The target is the sn-glycerol-3-phosphate transporter of Gammaproteobacteria.

Target sequence: MRIVQYGIYGLLIGNLTLANAQASELEDFRVQVQTSLWTTHFNPKPEHNNDQNLIGIEIYGKRLPSSRYQRYNDAFNYARPLAGAAWFRNSFGQKSLYAYGGVRQNLIRYGDVQTYGKLTAGFIHGYRGEYEDKIPFNQLGIAPAILPMLGAQYQRSFAELTLFGVSGVMLTVGLTF

Starting minibinder: MSKLIAEALEIYYNYDDEEAIKKLKKLYEKAIDEGDKVAALFIAQMANQLGAPDAPEKYFEYI

Predicted complex (target, then binder):
Amino acid sequence: MRIVQYGIYGLLIGNLTLANAQASELEDFRVQVQTSLWTTHFNPKPEHNNDQNLIGIEIYGKRLPSSRYQRYNDAFNYARPLAGAAWFRNSFGQKSLYAYGGVRQNLIRYGDVQTYGKLTAGFIHGYRGEYEDKIPFNQLGIAPAILPMLGAQYQRSFAELTLFGVSGVMLTVGLTF
Amino acid sequence: MSKLIAEALEIYYNYDDEEAIKKLKKLYEKAIDEGDKVAALFIAQMANQLGAPDAPEKYFEYI
């Protein structure tokens, strides 16, 4: 039932509005945990599952050396390397895993809200059986992927849009730690 | 990765959803007892993905 899922999202949103307002929280986190709220496919089909129920975790490293653009901005406009994994139901309902590395580049900051881009690359496992041919280069159910994301963070809370190829877009929300 | 998250993943892949939910409920209480908020949230989201009827309300009380 979707009411339980909306209850989870309501609690997450409620925590976002009640989180402590600390500027250092945008810089001092090492771990993110996230879940998906919705997915939309650009060319929808009856068999598409828009209910990924994603469980994501990411581990962040120290900020990378400043770039030319970072020198013109405050301390929050910098890049950080990351590694992560996401457990989700794919567009056909199959249990799937995306294991990846990437980088988060902080972008424009609007007050206490930090926008950012993220580029990840890794491997997706889970397109198996009759759906094995639905993802390119899928050998033994394992396929390479490059996924860009665009997000915004307020305190310990964030929301992200992930573009998965030309197939669709997914909205996730989560907490930093 | 904490040992609790690794245990959750073992449960996720090796048990039927109903049995996995029961084991994840116990593991969630262990994460709470240890003060491991990251593991607690991860386990709660996993139980929700598997269809646990009470996961959102119960698990978010402790996070």
């Amino acid at each position: 039932m979707r009411i339980v899922q909306y209850g989870i999202y309501g609690l997450l949103i409620g925590n976002l509005t009640l989180a402590n307002a600390q500027a250092s929280e945008l810089e001092d986190f090492r771990v993110q945990v996230q879940t998906s709220l919705w997915t939309t496919h650009f060319n929808p089909k009856p068999e598409h599952n828009n209910d990924q129920n994603l469980i994501g975790i990411e581990i962040y490293g120290k900020r990378l050396p400043s770039s030319r653009y970072q020198r013109y901005n405050d301390a929050f406009n910098y890049a950080r390397p990351l590694a992560g994994a996401a457990w989700f139901r794919n567009s056909f309902g199959q249990k799937s895993l995306y294991a990846y590395g990437g980088v988060r580049q902080n972008l424009i900051r609007y007050g206490d809200v930090q926008t950012y881009g993220k580029l990840t690359a890794g491997f997706i496992h889970g397109y198996r059986g009759e759906y094995e041919d639905k993802i390119p280069f899928n050998q033994l159910g394992i396929a390479p992927a490059i996924l860009p994301m665009l997000g915004a963070q307020y305190q310990r809370s964030f929301a992200e849009l992930t573009l998965f190829g030309v197939s669709g877009v997914m909205l996730t929300v989560g907490l930093t730690f | 990765m904490s040992k609790l998250i690794a245990e959750a993943l073992e449960i996720y892949y090796n048990y039927d959803d109903e049995e996995a939910i029961k084991k994840l409920k116990k593991l969630y209480e262990k994460a709470i007892d240890e003060g491991d908020k990251v593991a607690a949230l991860f386990i709660a989201q996993m139980a929700n993905q598997l269809g646990a009827p009470d996961a959102p309300e119960k698990y978010f009380e402790y996070i």

All structures and binding outcomes described here are computed predictions, not measurements.

## Design 1

In the binder's third helix, Phe42 to Tyr alters a ring lying against target Ile55 and Trp87, and Gln45 to Phe replaces a contact with target Thr35 and Ile55. The pair is predicted to diminish binding sharply, and no reliable pose emerges. Added bulk may crowd this surface. The starting minibinder remains the parent sequence, which changes only when a design improves on it.

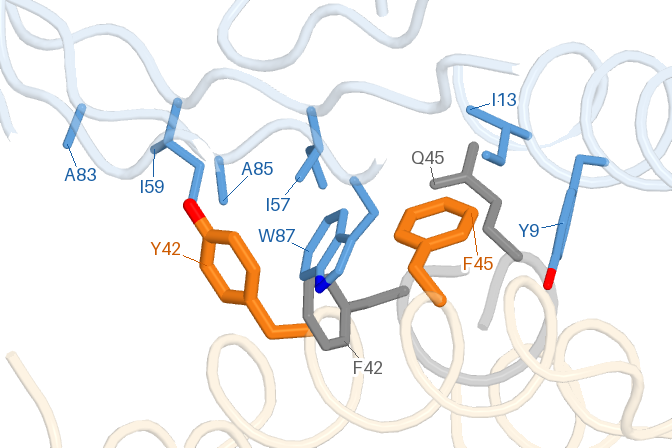
Phe42 to Tyr and Gln45 to Phe (old side chains gray, new orange), with target residues including Ile57, Ile59 and Trp87 (blue). Throughout, dashed lines are the polar contacts of just the one model drawn; some don't hold up in repeat predictions, and the text doesn't count them.

## Design 2

The edits are Tyr12 to Trp and Phe42 to Ile. Both original rings touch target Trp87, and Tyr12 also meets target Lys95 through packing and a backbone hydrogen bond. Predicted binding is greatly diminished, leaving the binder's placement uncertain. Fitting around Trp87 may depend on shape as well as hydrophobicity.

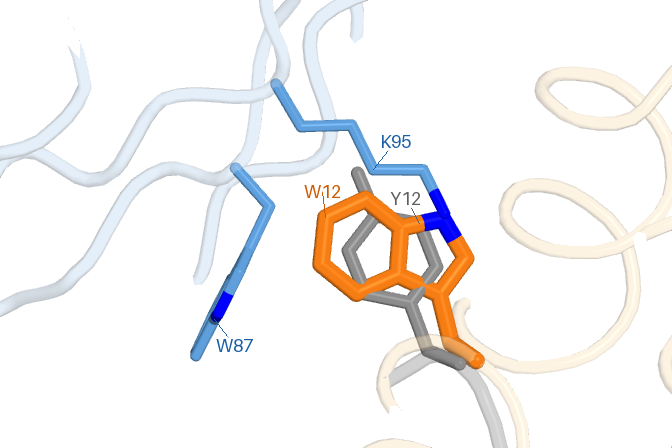
Tyr12 to Trp, overlaid on the parent pose, with target Trp87 and Lys95.

## Design 3

Leu9 to Glu changes a contact with target Trp87, Asp17 to Gly removes the salt-bridge partner of target Arg89 and Lys95, and Lys37 to Arg alters a residue grazing target Phe177. Together they are predicted to diminish binding severely. There is no dependable pose, but burying a charge and losing salt bridges are both plausible costs.

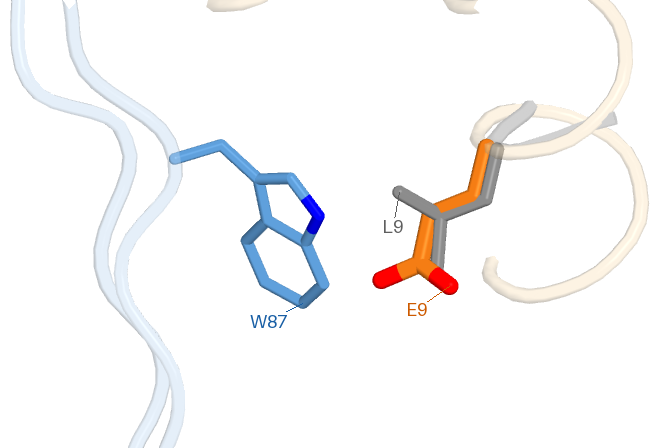
Leu9 to Glu, overlaid on the parent pose, with target Trp87.

## Design 4

Phe42 to Leu, beside target Ile55 and Trp87, accompanies Pro56 to Val, where the fourth helix meets target Val4 and Ile8. Modelled binding diminishes steeply, and the new contacts are unresolved. Leucine may be a poor substitute for a broad aromatic face, though the proline edit could also contribute.

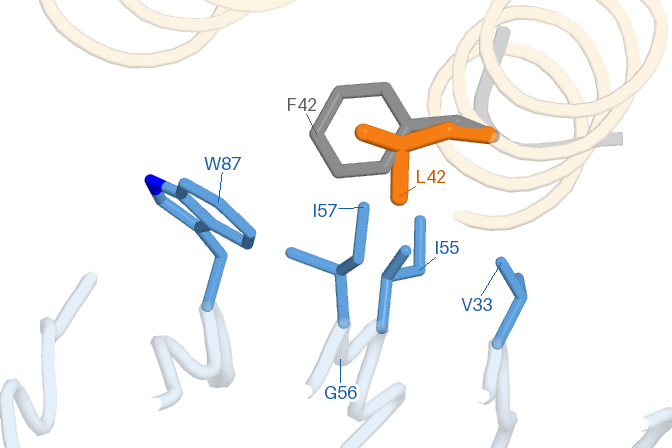
Phe42 to Leu, with target Val33, Ile55, Ile57 and Trp87.

## Design 5

Ile5 to Trp enlarges a residue that only brushes target Ile57, while Pro56 to Met replaces the ring against target Val4 and Ile8. The prediction is much diminished binding, with no settled arrangement. Either larger side chain may be hard to accommodate.

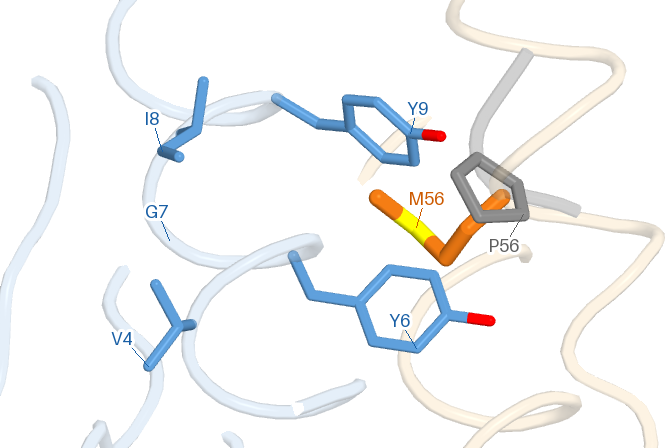
Pro56 to Met, with target Val4, Tyr6, Ile8 and Tyr9.

## Design 6

Lys37 to Ile removes a charge at the fringe of target Phe177, and Phe42 to Tyr adds a hydroxyl near target Ile55 and Trp87. This combination is predicted to diminish binding greatly and yields no trustworthy pose. The hydroxyl may lack a partner in this nonpolar patch, although Tyr42 is never tested alone.

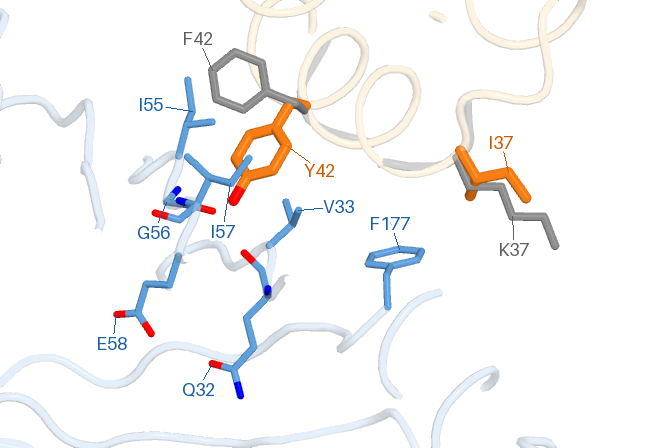
Phe42 to Tyr and Lys37 to Ile, overlaid on the parent pose, with target Val33, Ile55, Ile57 and Phe177.

## Design 7

Val38 to Pro changes a contact with target Val31 and Phe177, and Leu41 to Phe changes one with target Val33 and Phe177. The edits are predicted to diminish binding. In a shifted pose, Pro38 keeps only Phe177, while Phe41 keeps Val33 and trades Phe177 for target Leu175. Binder Phe42 gains Val33 and binder Gln45 hydrogen-bonds to target Thr35, apparently too little to offset the lost packing.

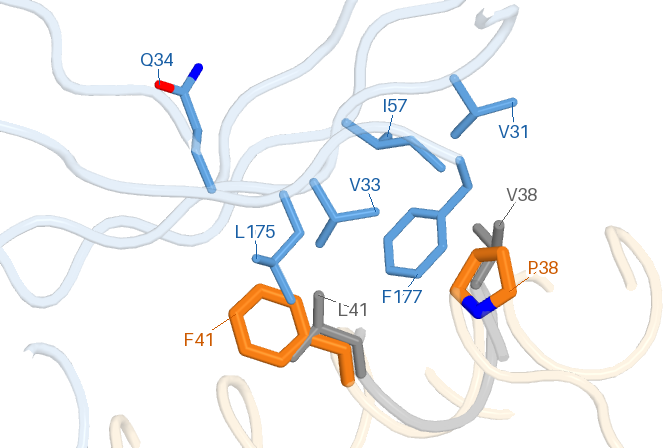
Val38 to Pro and Leu41 to Phe, with target Val31, Val33, Leu175 and Phe177.

## Design 8

Leu9 to Phe enlarges a neighbour of target Trp87, and Leu41 to Ala shortens the residue resting on target Val33 and Phe177. Binding is predicted to diminish drastically, and the binder cannot be placed with confidence. Alanine probably leaves a gap, and phenylalanine may crowd Trp87.

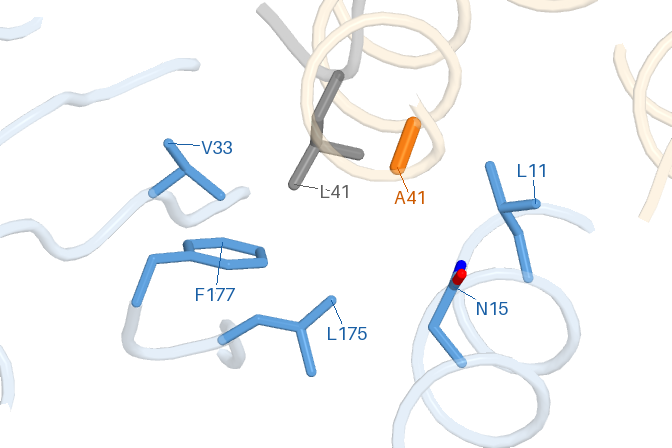
Leu41 to Ala, with target Val33, Leu175 and Phe177.

## Design 9

This design combines Lys37 to Arg, Leu41 to Lys and Leu50 to Val. Originally, Lys37 skims target Phe177, Leu41 sits against target Val33 and Phe177, and Leu50 lightly touches target Arg89 and Lys95. The set is predicted to diminish binding. With the pose uncertain, a likely but unproven cause is the charge that Lys41 brings to a hydrophobic patch.

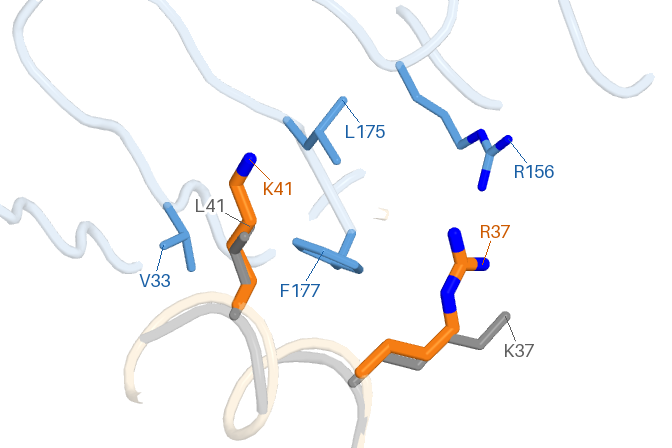
Leu41 to Lys and Lys37 to Arg, with target Val33, Arg156, Leu175 and Phe177.

## Design 10

Leu41 to Met and Phe42 to Ala alter neighbours that together cover target Val33, Phe177, Ile55 and Trp87. Computed binding is heavily diminished, without a credible pose. Removing the central ring plausibly leaves a hollow that a flexible methionine next door cannot fill.

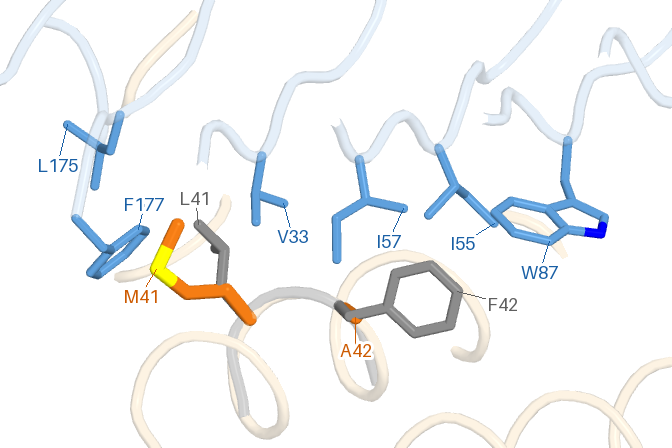
Leu41 to Met and Phe42 to Ala, overlaid on the parent pose, with target Val33, Ile55, Trp87 and Phe177.

## Design 11

Tyr12 to Ala removes the ring against target Trp87 and Lys95, and Lys37 to Glu reverses a charge near target Phe177. These edits are predicted to diminish binding strongly, and no contacts can be assigned reliably. Alanine can still make backbone hydrogen bonds, so lost ring packing is a likelier cost, perhaps alongside the charge reversal.

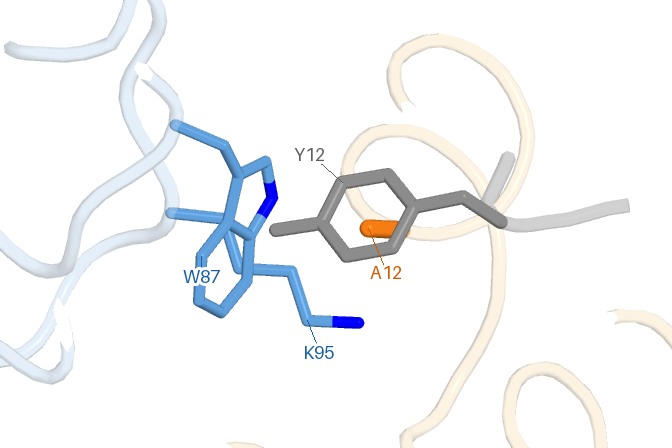
Tyr12 to Ala, with target Trp87 and Lys95.

## Design 12

Pro53 to Lys falls in a binder loop and Glu57 to Pro early in the fourth helix, and neither old residue has a lasting target contact. The pair is predicted to boost binding. The new residues also lack steady contacts, but the binder shifts, bringing its Leu41 onto target Leu175 and its Phe42 onto target Ile57. Relocating a rigid proline may reshape the turn and so reseat the third helix. This design becomes the parent sequence.

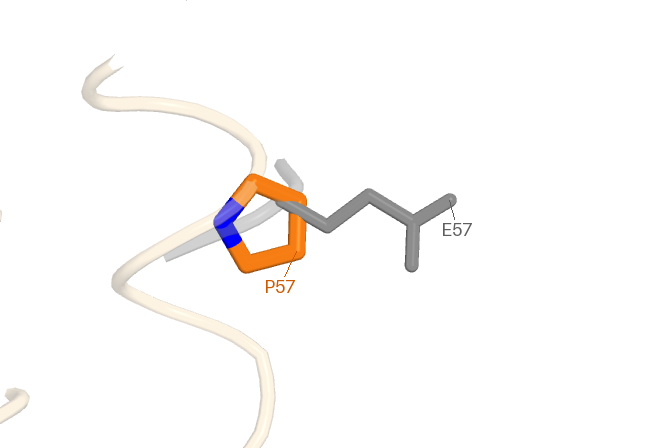
Glu57 to Pro, with the old binder overlaid on the new pose and no target residue close enough to draw.

## Design 13

Val38 to Pro, at a contact with target Phe177, now joins Gln45 to Leu, at a contact with target Thr35 and Ile55. Predicted binding gets a boost. The pose moves, yet both positions keep their partners. Leucine may match Ile55 and the threonine methyl group better than a polar amide does. Pro38 also appears in Design 7, with the opposite outcome, so its own contribution is unclear. Both edits enter the parent sequence.

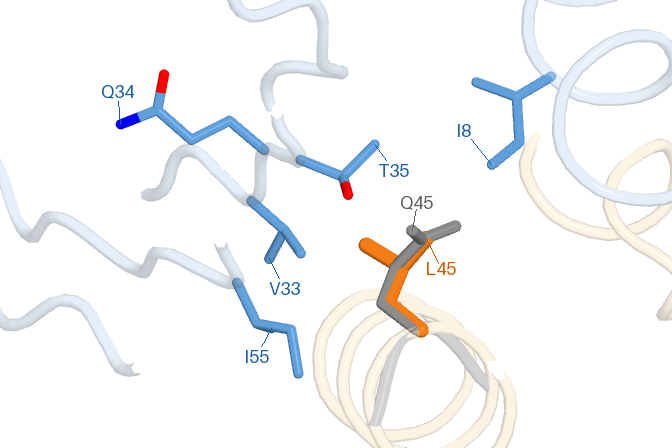
Gln45 to Leu, with the old binder overlaid on the new pose beside target Val33, Thr35 and Ile55.

## Design 14

The edits are Lys37 to Arg and Gln49 to Arg. Lys37 now rests on target Phe177, while Gln49 touches target Asn53 and Ile55 and hydrogen-bonds to the target backbone at Asn53 and Trp87. Binding is predicted to be essentially unchanged. Both arginines retain the packing in a shifted pose, but Arg49 bonds instead to target Thr35 and the backbone of target Ser36. Binder Phe42 gains target Val33, and binder Ile63 loses target Leu175. The exchanges seem to cancel, and the parent sequence stays.

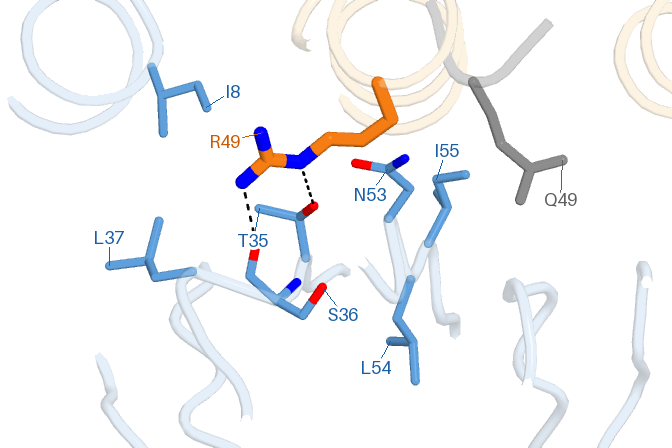
Gln49 to Arg, with target Thr35, Ser36, Asn53 and Ile55.

## Design 15

Tyr12 to Asp replaces the ring on target Trp87 and Lys95, and Pro56 to Phe changes a residue now without a steady target partner. The design is predicted to diminish binding sharply. Asp12 merely grazes Lys95, and Phe56 finds no lasting contact. As the binder moves, its Tyr13 loses both packing and a hydrogen bond with Trp87, and its Gln49 swaps the Trp87 backbone for target Thr35, although its Pro38 reaches target Val31. A complementary charge apparently cannot replace the ring's support around Trp87.

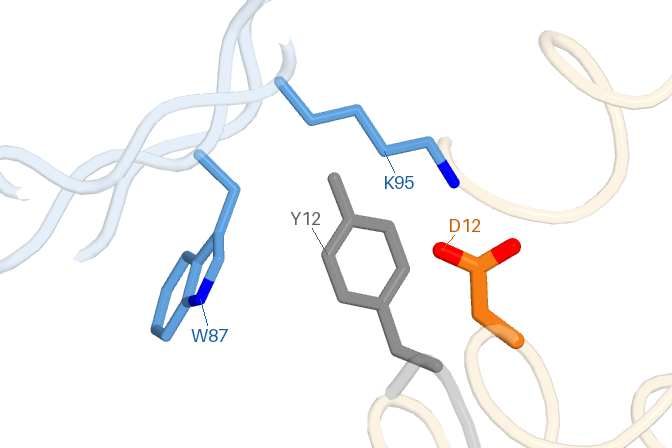
Tyr12 to Asp, with target Trp87 and Lys95.

## Design 16

Met1 to Leu, Leu9 to Ile and Tyr28 to Phe come together, and of the old residues only Leu9 steadily touches the target, at Trp87. They are predicted to boost binding. Leu1 settles against target Ile57 and Ile59, Ile9 keeps Trp87, and Phe28 makes no regular contact. Binder Met46 gains Trp87, while binder Ile63 leaves target Leu175. A wider hydrophobic footprint may explain the gain, though no edit is isolated. All three are kept.

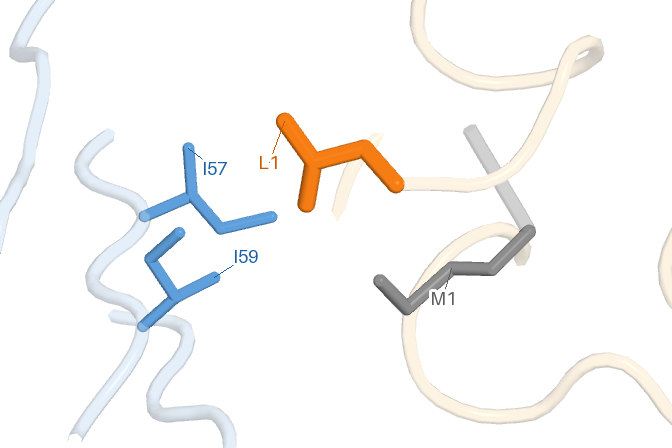
Met1 to Leu, with the old binder overlaid on the new pose beside target Ile57 and Ile59.

## What the target wants

Design 16, which inherits the edits of Designs 12 and 13, is the best overall, with predicted binding far above that of the starting minibinder.

Final sequence: LSKLIAEAIEIYYNYDDEEAIKKLKKLFEKAIDEGDKPAALFIALMANQLGAKDAPPKYFEYI

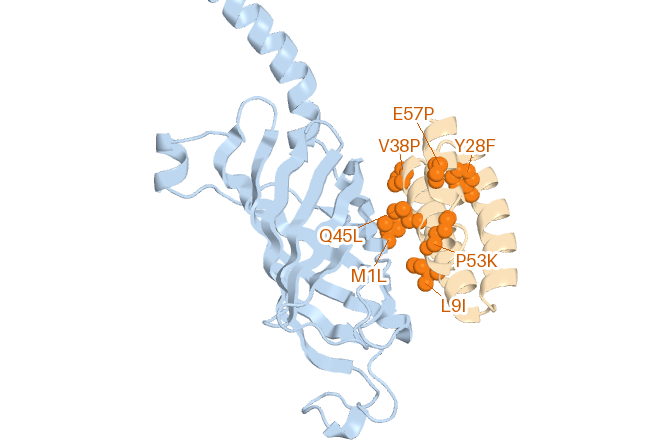
The final complex, with the target pale blue, the binder pale orange and side chains that differ from the start as orange spheres.

The predictions favor a largely hydrophobic third helix lying against the target's strands: binder Leu41 on target Val33, Leu175 and Phe177, binder Phe42 on target Ile55, Ile57 and Trp87, and binder Leu45 on target Thr35 and Ile55. They also favor surrounding Trp87 with the binder's aromatic Tyr12 and Tyr13 and nonpolar Ile9 and Met46. Polar contacts complete the modelled interface, with binder Asp17 pairing with target Lys95 and binder Gln49 bonding to the target backbone. A leucine at the binder's amino terminus and a relocated proline near its last loop each accompany predicted gains.

Because edits always come in groups, the cautions are inferences. Every design that replaces binder Tyr12, Leu41 or Phe42 is predicted to diminish binding, even when the substitute is similar. The predictions therefore favor preserving those shapes and avoiding charges, truncations or extra bulk at the centre of the hydrophobic interface.